# Design review: a helical minibinder for a Planctomycetaceae CBS domain protein

The site on this CBS domain-containing protein from Planctomycetaceae posed a problem of mixed chemistry. Nonpolar side chains lay among charged ones, across both helices and loops, so a binder had to exclude water from the former without leaving the latter buried and unpaired.

Target sequence: MMQVRVRDLMTANPVSVCLGTTLQAAAEQMVQAEASEIYVVDELRRLIGVVPEYDLLKYHLTHNHLAAPIDSLMYVQIESLSPDDDALQLAPLFRDRRNSCMAVTENGQLVGKLSCRDLFRVMLTLDAIAEPEQPSEPGMMKNEVAHSPASTINPPHLSRYGTSINRLQLNTSSGK

Starting binder: DRARRRRFSYSRLFIALIRAMASDGNAEFVRRAWRMMERLHGGDFSEVENMPGFAEARRRYREALRQ

Predicted structure:
Amino acid sequence: MMQVRVRDLMTANPVSVCLGTTLQAAAEQMVQAEASEIYVVDELRRLIGVVPEYDLLKYHLTHNHLAAPIDSLMYVQIESLSPDDDALQLAPLFRDRRNSCMAVTENGQLVGKLSCRDLFRVMLTLDAIAEPEQPSEPGMMKNEVAHSPASTINPPHLSRYGTSINRLQLNTSSGK
Amino acid sequence: DRARRRRFSYSRLFIALIRAMASDGNAEFVRRAWRMMERLHGGDFSEVENMPGFAEARRRYREALRQ
Repeated sequence: MMQVRVRDLMTANPVSVCLGTTLQAAAEQMVQAEASEIYVVDELRRLIGVVPEYDLLKYHLTHNHLAAPIDSLMYVQIESLSPDDDALQLAPLFRDRRNSCMAVTENGQLVGKLSCRDLFRVMLTLDAIAEPEQPSEPGMMKNEVAHSPASTINPPHLSRYGTSINRLQLNTSSGK
Repeated sequence: DRARRRRFSYSRLFIALIRAMASDGNAEFVRRAWRMMERLHGGDFSEVENMPGFAEARRRYREALRQ
């Protein structure tokens, strides 16, 4: 079976802090890493929680300080991926877009993340590989798509989820 | 810089896709994916030739050319 693994696409060693770290220290780490979220781990590097960038900003704007521990703000209900998961079978999870990123864990330990940008890169790249090149205008507008066997270019797993990708191709019919 | 990071991110993806699709016997996909990676680097792979899987992806591309 053909596979593109999560480990092949993921960002390794995403920025993280330990339980009990202040929101101030966590925000500084997140800014330094240019990350859109920061992960919370315990002393064994096990994934405990996550705080999105917006929630840190909102906390600061609301409370006018960041002295609280990150434990008080973090989300603890976190979906995670295995590095060995088939990334192309993850399309239904990407459809929902819950946190813009999904953590990657191995034996409970944080080893990576897979972001929305990573997901878009995959989808756009597969679309570009499947699409024929446009001919030069103005005299030659050929639609050769009917001769391209799209199923032979698309991976089997992605074609199984092709409807979610094809929803992005819907329409420009303007509803008024 | 940003352009270099973008080239690396796409190259990791192209390498992974080429290896997976070559295992599936999809030679046309392999050829197209390699050509896109080649355009991305302007034919000079010196920045990415040491990336994991690059050597295998190149071998798979050369096999795909013979099909």

All structures and binding effects described here were computed, and none was measured. Each design made one replacement in the baseline, the best binder up to that point. The starting binder could not be placed reliably on the target.

## The connecting loop and the helices beside it

N26S, in the loop between the binder's helices, was predicted to be damaging. Neither version had a dependable pose, so contacts could not explain the loss.

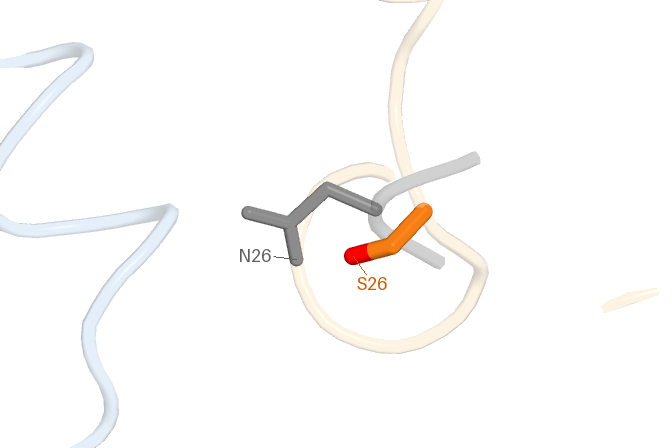
N26S, with the old binder laid onto the new pose, the old side chain gray and the new one orange; target residues, blue in close-ups, are too distant to appear. Only one of the repeated predictions is pictured each time, with dashes for its possible hydrogen bonds; the text follows the consensus of the predictions, so the two can differ.

Computed binding also went down with N26L. The binder's placement remained uncertain, leaving no structural explanation, and N26 stayed.

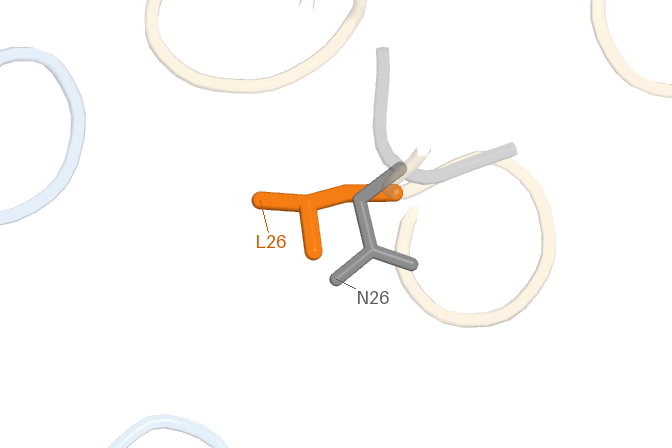
N26L, with the old binder laid onto the new pose and no target residue near enough to draw.

M21F, in helix 1, brought a large predicted gain and became the baseline. The complex now had a well-defined pose, with F21 resting against target M2 and I129. A rigid aromatic ring probably bridged these nonpolar side chains, far apart in sequence, better than flexible methionine could.

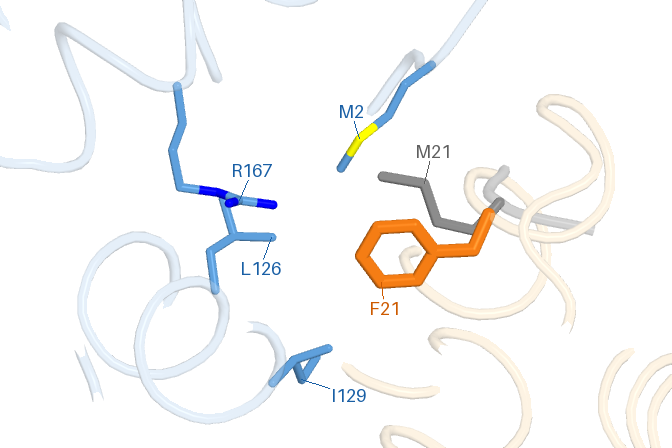
M21F with target M2, L126 and I129, the old binder laid onto the new pose.

R32N, in helix 2, was predicted to destabilize the complex and was set aside. Like arginine, asparagine lay against target I129 and hydrogen-bonded to its backbone. It also reached target P132, while the pose shifted and binder L17 met target V4. These added contacts did not account for the loss.

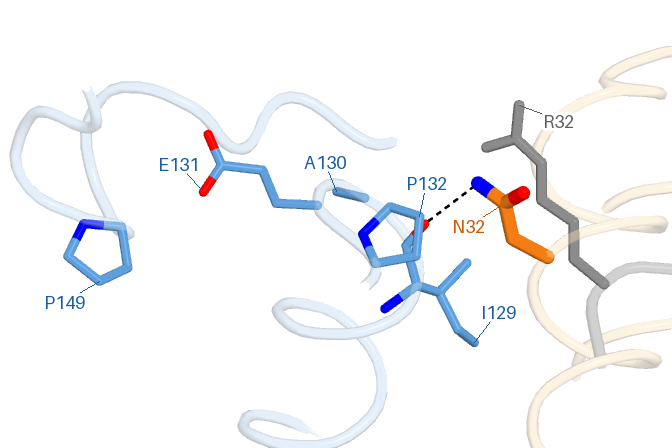
R32N beside target I129, A130, E131 and P132.

## Charged positions on both helices

R6E, early in helix 1, was predicted to be advantageous and was carried forward. Arginine had no stable partner, whereas glutamate formed a salt bridge with target R121. The binder shifted, and its R2 paired with target E34. Reversing the charge plausibly suited this arginine-bearing part of the target.

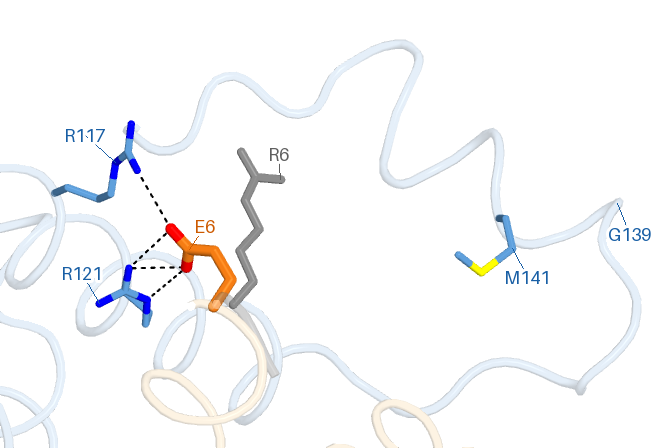
R6E near target R117 and R121.

With R32M, computed binding went down sharply, so R32 remained. In this baseline, arginine contacted target I129 and hydrogen-bonded to the backbone of target I129 and E131; with methionine, no reliable pose emerged. The methionine side chain cannot donate such bonds, which may explain why it was so costly, though the earlier asparagine result suggested that a donor alone was insufficient.

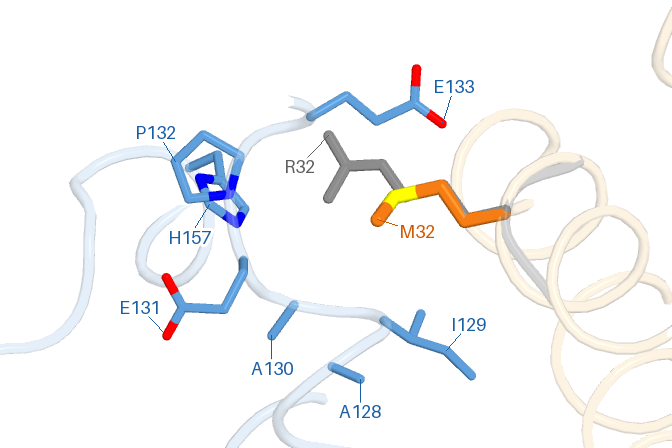
R32M laid onto the earlier design's pose, with target A128 through E133.

R35P, in helix 2, produced a large predicted loss and was dropped. Arginine had formed a salt bridge with target E133, and the proline variant could not be positioned with confidence. Proline removes the charge and tends to disrupt helices, and either effect could have contributed.

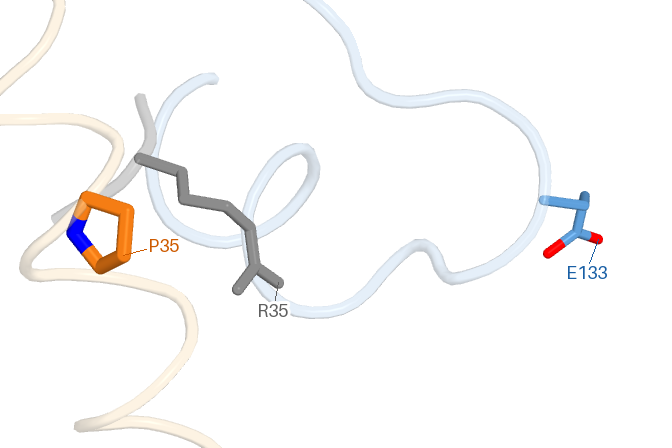
R35P with target E133.

## Positions flanking the connecting loop

S23N, late in helix 1, was predicted to be tolerated, and the baseline was unchanged. Neither serine nor asparagine held a lasting contact with the target, consistent with a peripheral position.

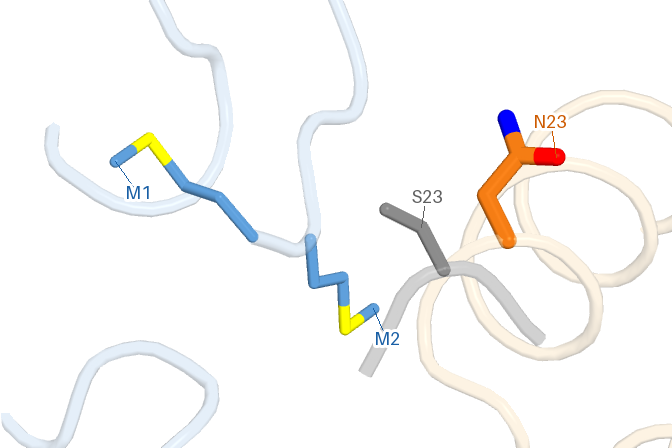
S23N near target M1 and M2.

F29L, in helix 2, was predicted to be severely damaging and was not kept. Phenylalanine had covered target I129 and A130, but leucine reached only I129. Binder R2 also lost its salt bridge with target E34 and approached the like charge of target R117. The smaller side chain may have supported this end of the interface less well.

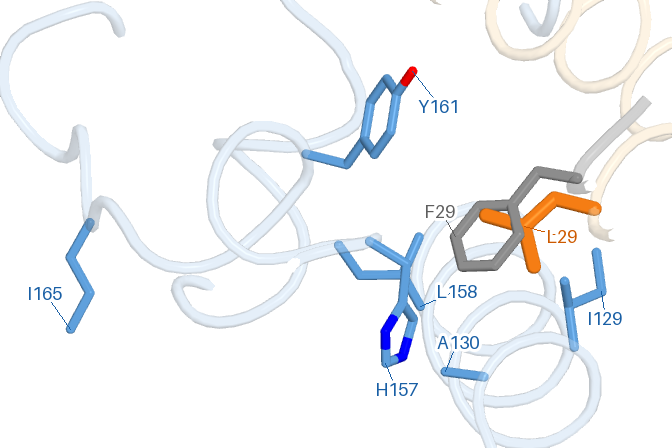
F29L with target I129, A130, H157, L158, Y161 and I165.

F29I likewise gave a large predicted loss, leaving F29 in place. Isoleucine retained target I129 but not A130. Binder R12 gained a hydrogen bond to the backbone of target L9, and binder M36 met target T125, but binder R2 parted from target E34 and binder F21 from target I129. Both aliphatic replacements suggested that the ring's size or flat shape mattered beyond hydrophobicity.

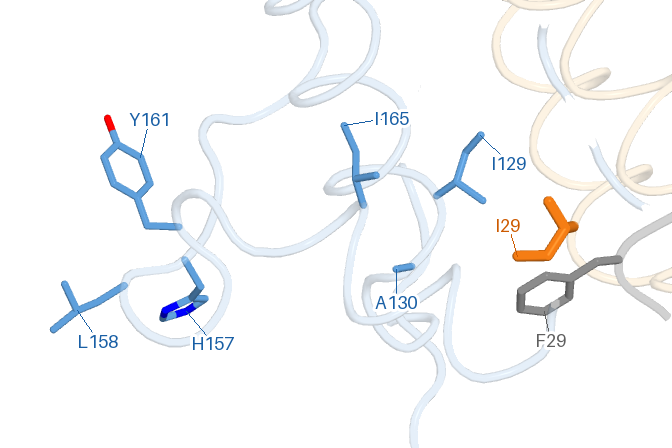
F29I with target I129, A130, H157, L158, Y161 and I165.

S23A left computed binding about level and was not adopted. Alanine grazed target M1, where serine had no persistent contact. The hydroxyl therefore seemed dispensable.

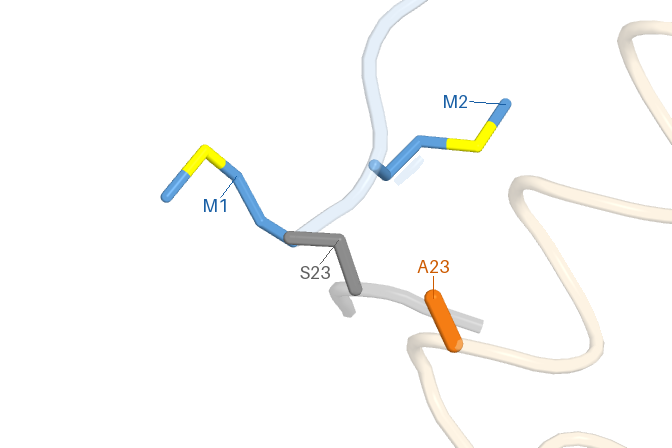
S23A near target M1 and M2.

A20S, in helix 1, was predicted to destabilize the complex, and alanine was retained. It had only brushed target M2 and V4, while serine sat against M2 and hydrogen-bonded to its backbone. Binder L17 gained contact with target V4, but the bridge from binder R2 to target E34 disappeared. The new hydrogen bond may not have repaid the cost of stripping water from a hydroxyl in nonpolar surroundings.

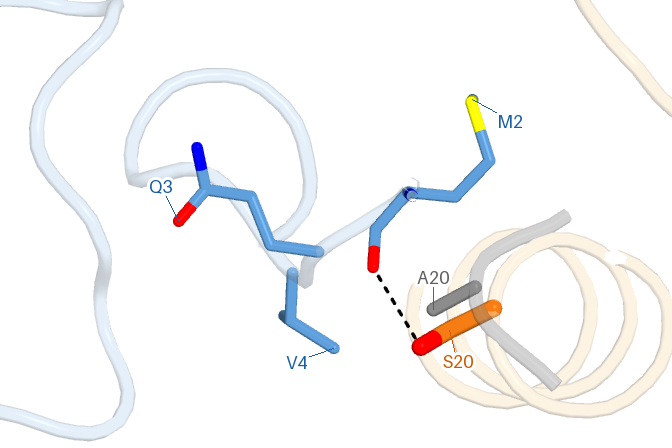
A20S beside target M2, Q3 and V4.

## The middle of the helical faces

R12K, in helix 1, was predicted to be tolerated, with no gain to carry forward. Arginine hydrogen-bonded to the backbone of target R7 and D8; in a shifted pose, lysine bonded to that of target L9 and M10. Either long, positive donor apparently suited this stretch.

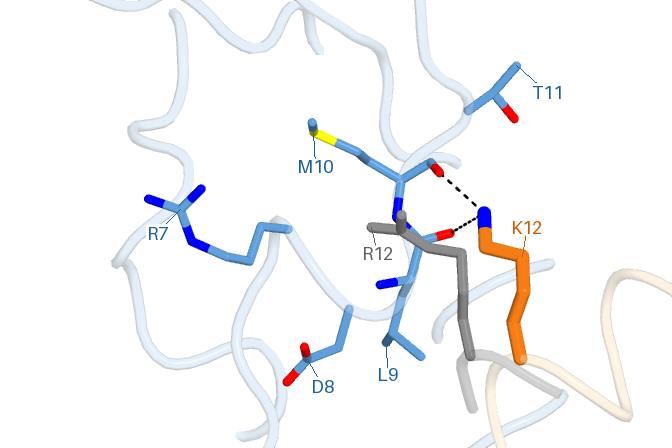
R12K alongside target R7 through T11.

Computed binding went down with Y10G, also in helix 1, and tyrosine stayed. Its ring had leaned on target R121, whereas glycine made no sustained contact, and binder S9 lost touch with R121 too. Both the missing packing and glycine's poor helix propensity were plausible causes.

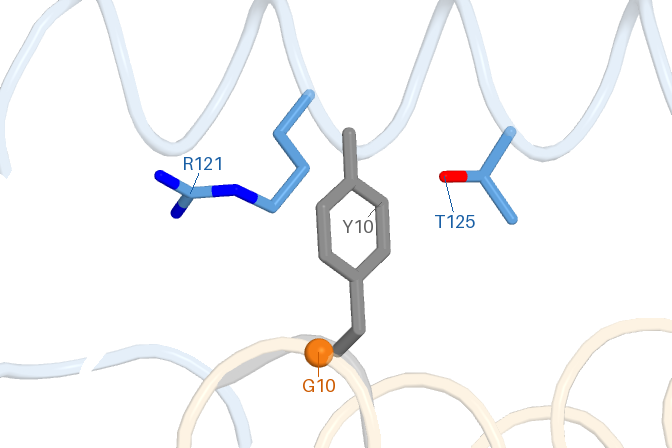
Y10G with target R121 and T125.

S9F, at the neighbouring position, was predicted to stabilize the complex and entered the baseline. Serine had contacted only target R121, while phenylalanine spread across target L9, D118 and R121. As the pose shifted, binder R12 bonded to the backbone of target L9 and binder L17 met target V4, although binder L13 left target R121. The ring probably filled space that serine had left open.

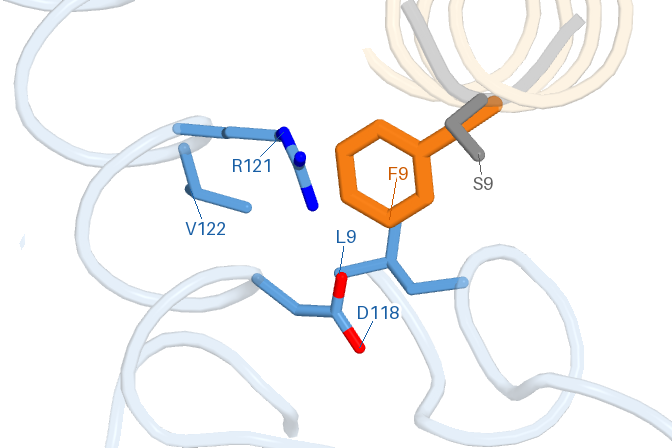
S9F among target L9, D118, R121 and V122.

M36L, in helix 2, made little difference to computed binding, so methionine was kept. Both side chains lay against target A128 and I129, suggesting that either nonpolar shape fitted. New contacts from binder R32 to the backbone of target A130, and from binder A33 to target I129, brought no clear benefit.

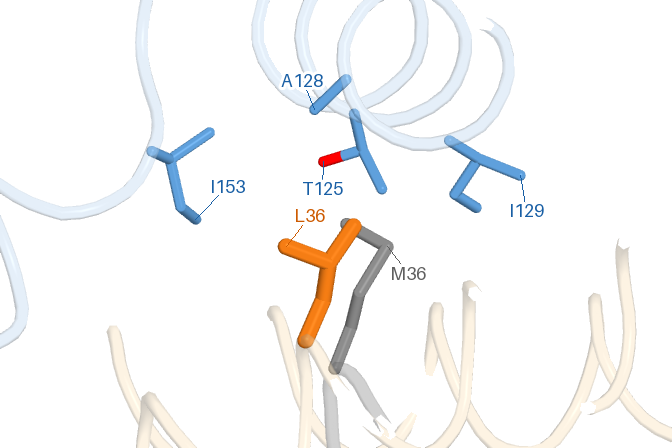
M36L near target T125, A128 and I129.

## The whole interface

The best design combined M21F, R6E and S9F. It showed a large predicted gain over the start, and its interface was modelled with confidence.

Final binder: DRARRERFFYSRLFIALIRAFASDGNAEFVRRAWRMMERLHGGDFSEVENMPGFAEARRRYREALRQ

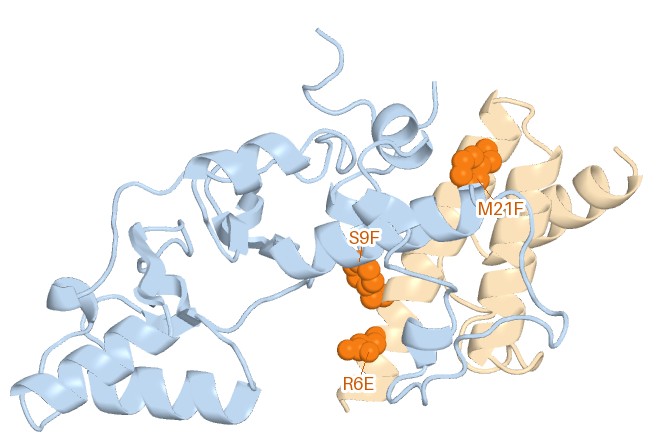
The final complex, with the target pale blue, the binder pale orange and side chains that differ from the start as orange spheres.

The predictions favored aromatic side chains at both ends of the interface. At one end, binder F21 joined target M2 and I129, and binder F29 also rested on I129. At the other, binder F9 and Y10 lay against target R121, which paired with the acidic binder E6. Between them, binder L13, F14, A16 and L17 covered a largely nonpolar strip including target V4, L9, V122, T125 and L126, although those binder positions were never varied.

Along the edges, the predictions favored arginine at binder position 32, bonding to the target backbone, and accepted arginine or lysine at 12. Binder position 36 took methionine or leucine, and 23 was indifferent to the small residues tried. The binder changes to avoid, on this computed evidence, were aliphatic residues at 29, asparagine or methionine at 32, serine in place of the small nonpolar A20, and the helix-disrupting glycine at 10 or proline at 35. Serine and leucine at 26 were also disfavored, but were tested only in a binder whose pose was uncertain.